The surface covered by this nanobody lay across several strands and neighbouring loops of the murein hydrolase activator NlpD from Betaproteobacteria. It mixed leucine, isoleucine and tyrosine side chains with lysines and arginines. All structures and effects described here were computed, with predicted complexes judged at their interface, and none was measured.

Target sequence: MAWAWPTEGKMTKGYSDSNKGIEISGRMGQPVLAAGDGKVVYSGAGLRGYGKLIIIKHNKTFLSAYAHNSQLLVKEGQTVKKGQKIAEMGNTDADQVKLHFEIRRYGKPVDPMQYLEHKS

Starting binder: QVQLQESGGGLVQAGGSLRLSCAASERSPSIYLMGWFRQAPGREREFLAQIYLTIPLEYYAESVKDRTTISRDNAKNTVYLEMNNLNADDTGIYFCAASEIFFAYRESLYNYWGQGTQVTVSS

Structure prediction before any mutation:
């Protein structure tokens, strides 16, 4: 599958042993977009440290997670398309306004920079 | 505090199926997922499958995905493993495990373990 960037902004923290995804700075309320087609399997705030969180299952192999949102615009069970607005950026359970974005392959975190499309 | 009890192991003929159960002693809101592992004689323990308890998400090891199903019955605090078309390489001790970590992608991230149940595949 082809992965789109989930939001605009500067990457302020990359994938590492201590960071299971990437962090992208932006403004409160900034659009957060689905990085690929899929089904929303989680939309809520029940995981401490993630704030308002969306998880999308794309296929048998991959899921993506979108953390720290100020508002969630999609519900569990909903089908989404790549580039669809699914949330608004926030600072829930975070010390600044940002998106924490993860890609997981069979549940394992992977470096999203290996998958995301090259920006033009 | 959560205790896991596997059942359903034993002797199975090659080409047959196994159906294992893992009962948790109580429902715990801090447990996000449960999984199955196995250890063949002389081998390291290997991941087979995991299932989330409150969302419709399951993962399978590539080597067994075509013949394996993990499922849950939350009312009974029980997770099941079904595996078909067994062969001698499926012989081993099968372990149930549970995790308080939402993205538990490897064995060291599972907090609770059952004692295991032996499955022996005969030809």
């Amino acid at each position: 599958m082809a992965w789109a960037w989930p939001t605009e902004g500067k990457m302020t923290k990359g994938y590492s042993d201590s960071n299971k995804g990437i962090e992208i700075s932006g403004r409160m309320g900034q659009p957060v977009l689905a990085a690929g087609d899929g089904k929303v399997v989680y939309s809520g705030a029940g995981l401490r440290g993630y704030g308002k969180l969306i998880i999308i299952k794309h296929n048998k192999t991959f899921l993506s997670a979108y953390a720290h949102n100020s508002q969630l615009l999609v519900k569990e069970g909903q089908t989404v398309k790549k580039g669809q607005k699914i949330a608004e950026m926030g600072n829930t359970d975070a010390d600044q306004v940002k998106l924490h974005f993860e890609i997981r392959r069979y549940g394992k975190p992977v470096d999203p920079m290996q998958y995301l499309e090259h920006k033009s | 505090q959560v205790q896991l009890q596997e059942s359903g192991g034993g002797l199975v003929q090659a080409g047959g199926s196994l159906r294992l159960s893992c009962a948790a002693s109580e429902r715990s809101p801090s447990i996000y997922l449960m999984g199955w592992f196995r250890q063949a004689p002389g081998r390291e323990r290997e991941f087979l499958a995991q299932i989330y308890l409150t969302i419709p998400l399951e993962y399978y090891a590539e080597s067994v995905k075509d013949r394996t199903t993990i499922s849950r019955d939350n009312a009974k605090n029980t997770v099941y493993l079904e595996m078909n078309n067994l062969n001698a390489d499926d012989t081993g001790i099968y372990f149930c495990a549970a995790s308080e970590i939402f993205f538990a992608y490897r064995e060291s991230l599972y907090n609770y373990w059952g004692q295991g149940t032996q499955v022996t595949v005969s030809s």

Numbering ran sequentially along each chain, without an antibody scheme. Each variant was compared with the parent, the best design up to that point.

Introducing Y105F into the binder's CDR3 lowered its predicted affinity. Tyr105 had rested against target Lys108 and Pro109. Phenylalanine removed only the hydroxyl, but this complex could not be modelled with confidence, so the cause remained uncertain.

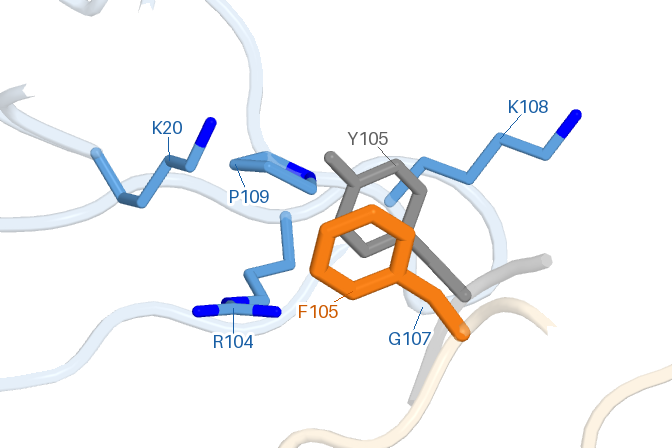
Y105F near target Lys20, Lys108 and Pro109, with the old side chain gray, the new one orange and target residues blue. Each close-up shows one of several predicted models, with close polar atoms joined by dashes; some don't hold up in repeat predictions, and the text doesn't count them.

With Y59N in place in CDR2, predicted binding rose sharply. Tyr59 had packed against target Leu63, Tyr106 and Gly107. The smaller asparagine gave up Leu63, kept the other two and hydrogen-bonded to target Lys57. In the binder's framework, Glu62 gained a salt bridge to target Arg105, and both Glu62 and Lys65 packed against target Tyr106. Removing the bulky ring may have let this edge of the binder settle closer. This variant became the parent.

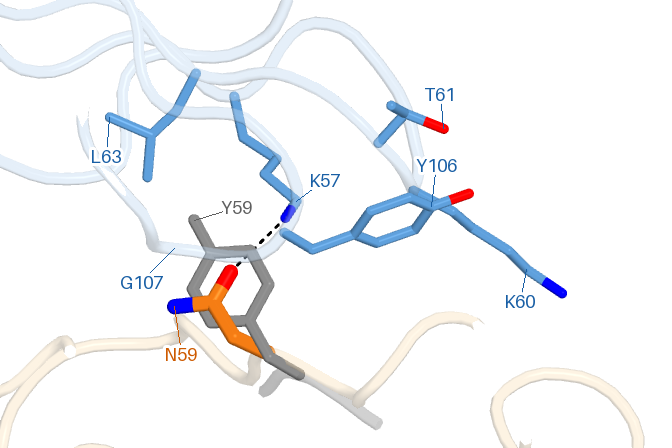
Y59N beside target Lys57, Leu63, Tyr106 and Gly107.

Our model estimated that F103Q, in CDR3, greatly diminished binding. Phe103 had lain against target Tyr50, Ile55 and Arg104. A polar amide seemed a poor substitute for a ring on that largely hydrophobic patch, although no reliable pose emerged to show it.

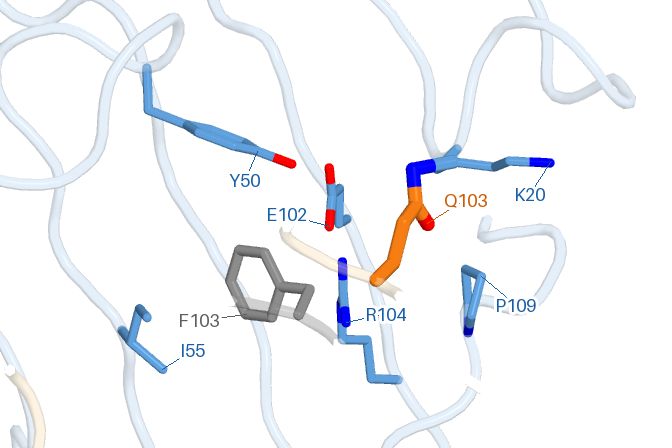
F103Q near target Tyr50, Ile55 and Arg104.

Predicted binding after F103I deteriorated markedly. Isoleucine was hydrophobic, but branched where the ring was flat, which suggested that hydrophobicity alone was insufficient. Again the placement of the binder was uncertain.

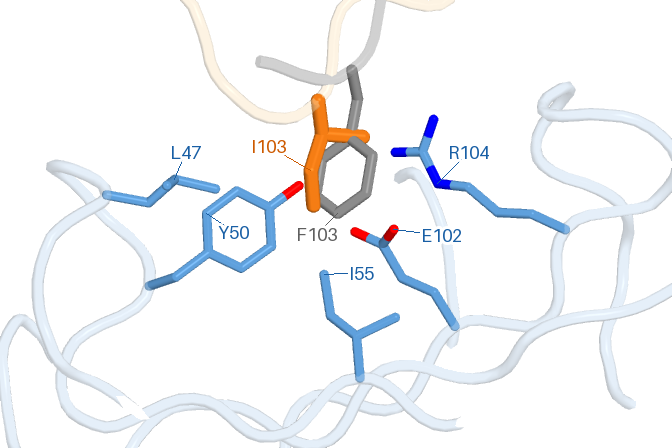
F103I near target Leu47, Tyr50, Ile55 and Arg104.

The predicted effect of E58D, in CDR2, was that binding became neither stronger nor weaker. Glu58 had only grazed target Lys57, whereas Asp58 hydrogen-bonded to it through the backbone. Binder Ile55 also gained contact with target Glu76, and binder Pro56 and Leu57 with target Val41. These additions brought no clear benefit, and the parent kept Glu58.

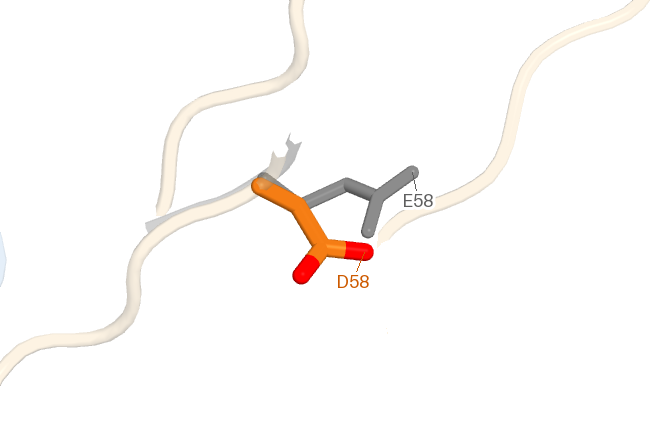
E58D, with no target residue close enough to be drawn.

Introducing L109Q into CDR3 raised the predicted affinity. Neither side chain touched the target steadily. Elsewhere, binder Pro56 and Leu57 gained packing against target Val41, and the Phe103 backbone bonded to target Arg104, while binder Tyr105 lost a hydrogen bond to target Lys20. The benefit was presumably indirect, perhaps through the way the loop sat. Gln109 was carried forward.

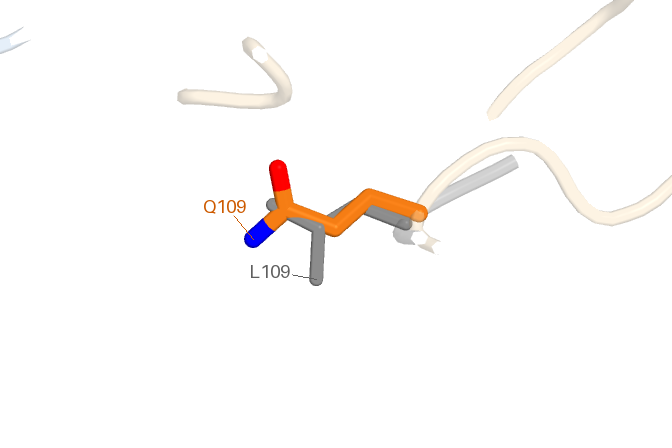
L109Q, with no target residue near enough to be shown.

With I55A in place in CDR2, modelled binding fell steeply. The binder's Ile55 had packed against target Tyr42, whereas alanine merely brushed target Val41 and Glu76. The backbone bond from binder Glu58 to target Lys57 also disappeared, although binder Tyr105 regained its bond to target Lys20. A methyl group was probably too short to cover the tyrosine ring.

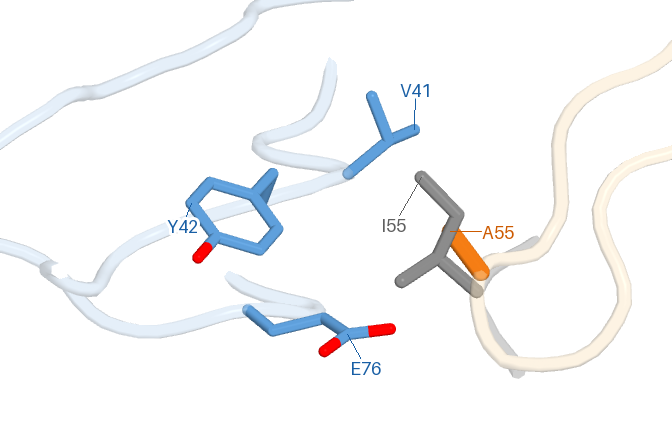
I55A beside target Val41, Tyr42 and Glu76.

Our model estimated that I31V, in CDR1, left binding about the same. Neither residue made lasting contact with the target, so trimming one carbon plausibly mattered little. The parent retained Ile31.

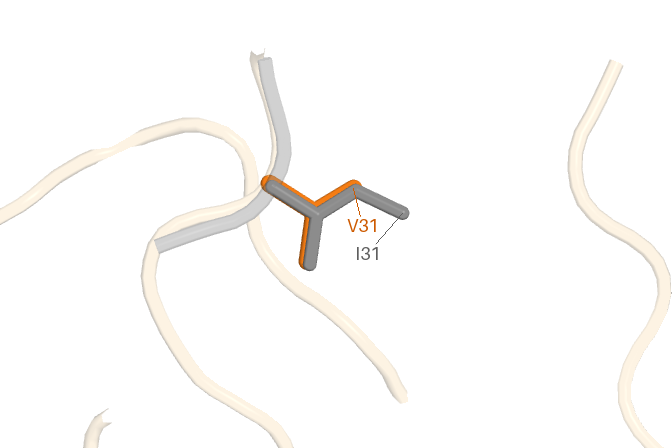
I31V, with no target residue close enough to appear.

Predicted binding after E100R, in CDR3, improved. The change reversed a charge, but neither glutamate nor arginine engaged the target consistently, and the contacts did not explain the gain. Arg100 joined Asn59 and Gln109 in the new parent.

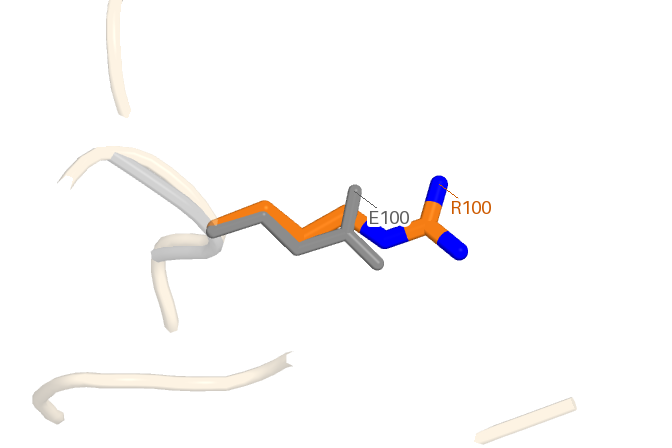
E100R, with no target residue within drawing distance.

The predicted effect of N59Q was weaker binding. Binder Asn59 had packed against target Tyr106 and Gly107, while glutamine only skimmed target Leu63 and Gly107. Binder Pro56 also lost contact with target Val41. Since both side chains ended in an amide, the extra length was the probable cause.

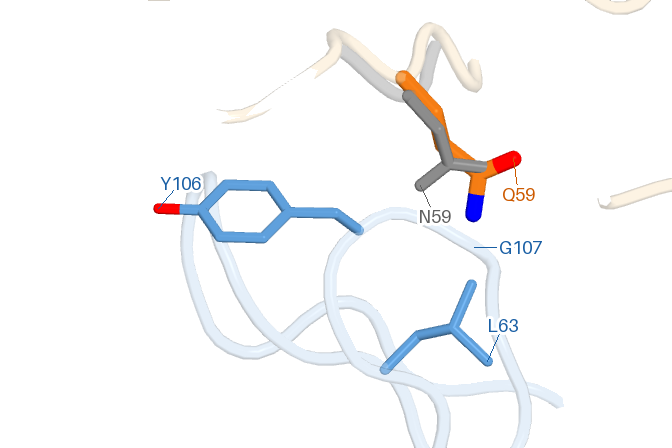
N59Q beside target Leu63, Tyr106 and Gly107.

Introducing F102M into CDR3 lowered the predicted affinity substantially. Phe102 had spanned target Leu47 and Ile55, but methionine held only Leu47. A narrow, flexible chain apparently could not cover both aliphatic residues as the broad ring had.

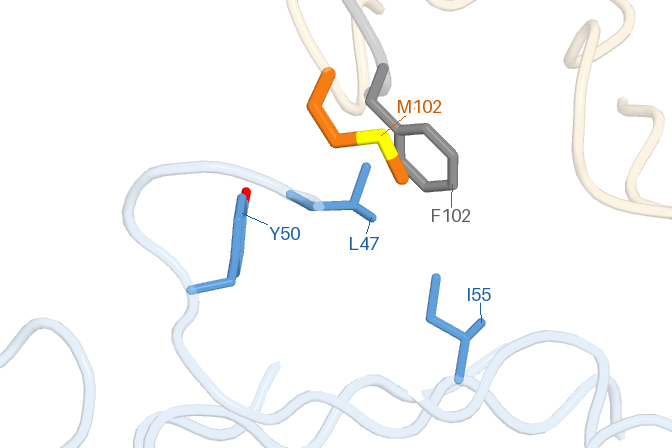
F102M near target Leu47, Tyr50 and Ile55.

With Y105E in place, computed binding dropped a long way. In this parent, binder Tyr105 hydrogen-bonded to target Lys20 and packed against target Lys108 and Pro109. Glutamate formed salt bridges with target Lys20 and Arg104 and kept Pro109, but lost Lys108. Charged groups must shed water to pair, which may be why the bridges failed to compensate for the missing ring.

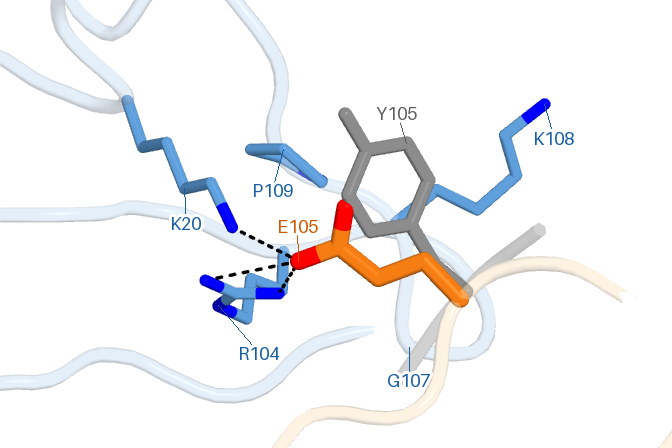
Y105E among target Lys20, Arg104, Lys108 and Pro109.

Our model estimated that N59F strongly diminished binding. Phenylalanine kept the asparagine's contacts with target Tyr106 and Gly107 and added Leu63, just as the original tyrosine had packed. All three larger residues tried here reached toward Leu63 and fared worse than asparagine, suggesting that a compact side chain mattered more than extra contact.

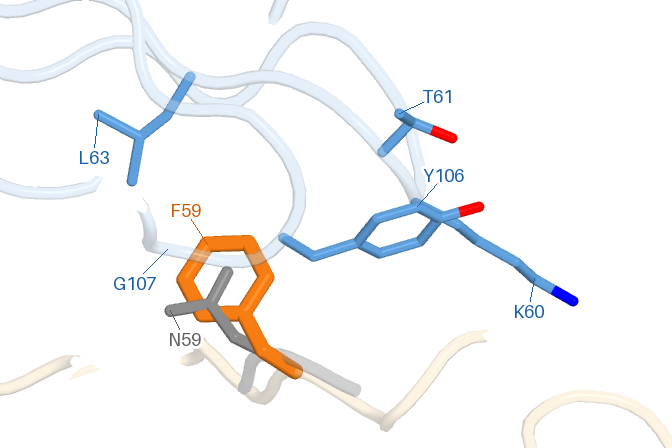
N59F beside target Leu63, Tyr106 and Gly107.

Predicted binding after F103G deteriorated. Glycine lost the ring's packing against target Tyr50, Ile55 and Arg104, though its backbone hydrogen-bonded to Arg104 and binder Tyr105 gained packing on target Lys20. The setback was milder than those from glutamine and isoleucine in an earlier parent, perhaps because an empty space was easier to tolerate than an ill-fitting side chain.

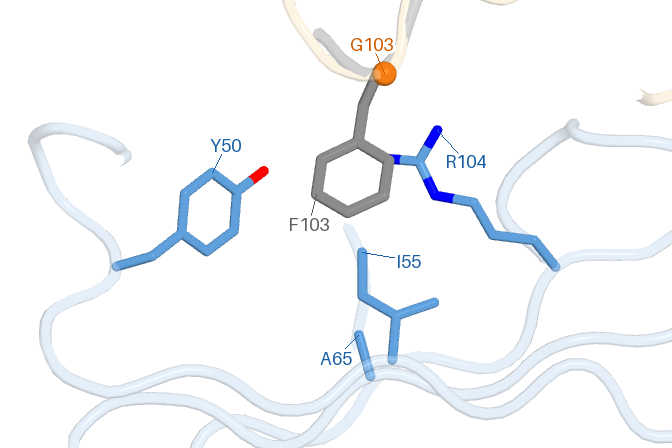
F103G near target Tyr50, Ile55, Ala65 and Arg104.

Made again in the updated parent, Y105F was predicted to give much weaker binding. The ring still lay against target Lys108 and Pro109, but the hydrogen bond to target Lys20 was gone, and binder Arg106 sat near that lysine, putting two positive charges close together. Taken with the glutamate variant, this suggested that the position needed both ring and hydroxyl.

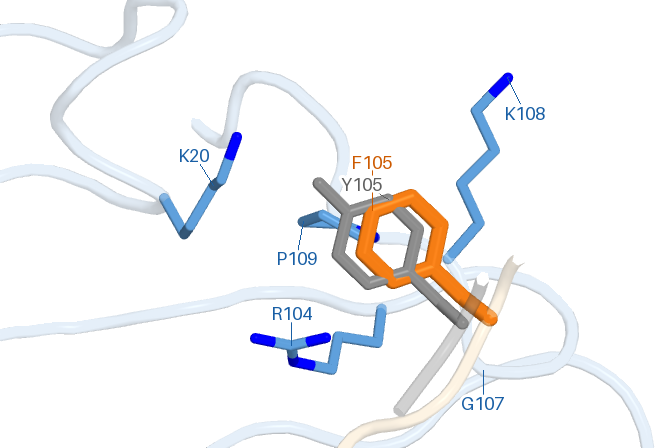
Y105F beside target Lys20, Arg104, Lys108 and Pro109.

Introducing F103P into the binder sharply lowered its predicted affinity. Proline removed the aromatic ring that had met target Tyr50, Ile55 and Arg104, and it also restricted the backbone. Either could have contributed, but the predicted arrangement was too uncertain to tell.

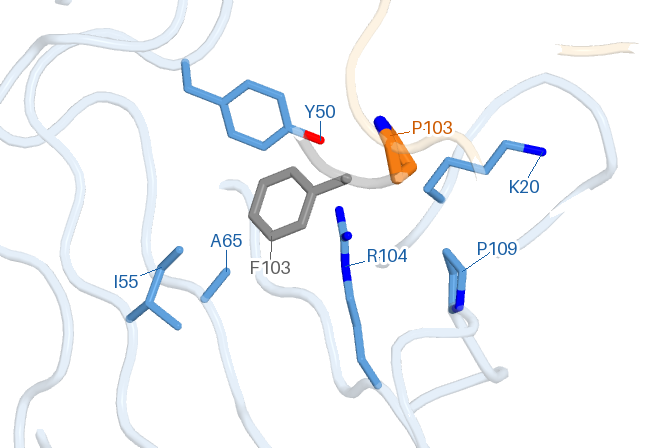
F103P near target Tyr50, Ile55, Arg104 and Pro109.

With P56A in place in CDR2, modelled binding fell heavily. Pro56 had nestled against target Val41 and Glu76, while alanine kept only a glancing contact with Val41. The proline probably supplied both packing surface and a rigid loop shape, and this variant could not separate the two.

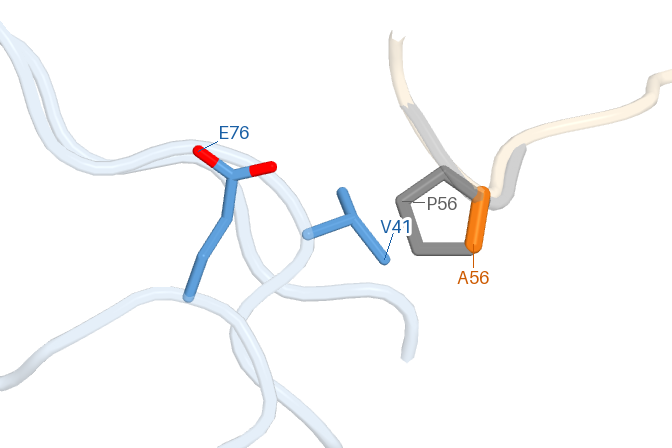
P56A beside target Val41 and Glu76.

The best design overall carried Y59N+E100R+L109Q. Its interface was modelled with confidence, and it was predicted to bind far better than the starting nanobody.

Final binder: QVQLQESGGGLVQAGGSLRLSCAASERSPSIYLMGWFRQAPGREREFLAQIYLTIPLENYAESVKDRTTISRDNAKNTVYLEMNNLNADDTGIYFCAASRIFFAYRESQYNYWGQGTQVTVSS

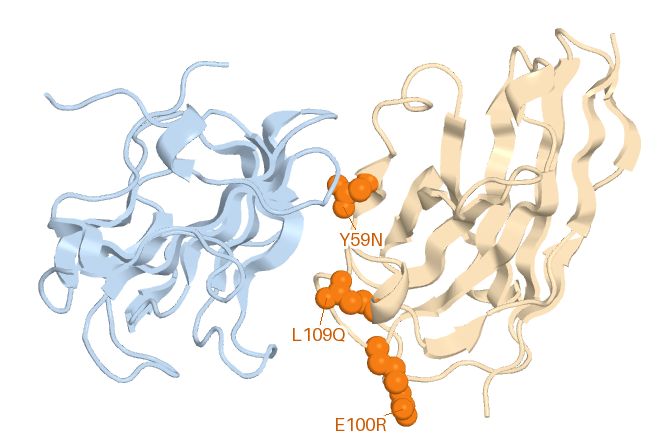
The whole final complex, with the target pale blue, the binder pale orange and side chains that differ from the start as orange spheres.

For this target, the predictions favored three aromatic residues in CDR3: Phe102 across target Leu47 and Ile55, Phe103 against target Tyr50, Ile55 and Arg104, and Tyr105 on target Lys108 and Pro109, with its hydroxyl available to Lys20. In CDR2, they favored the hydrophobic bulk of Ile55 against target Tyr42, Pro56 against target Val41 and Glu76, and a compact Asn59 beside target Tyr106 and Gly107. Binder Tyr32, Leu57, Glu62 and Lys65 completed the interface but were never varied. Arg100 and Gln109 were preferred in the binder despite making no steady target contact.

The changes to avoid, according to these predictions, were replacing the CDR3 rings, removing the Tyr105 hydroxyl, shrinking binder positions 55 or 56, and enlarging position 59. Extra contacts, even salt bridges to this lysine- and arginine-rich surface, did not by themselves improve predicted binding.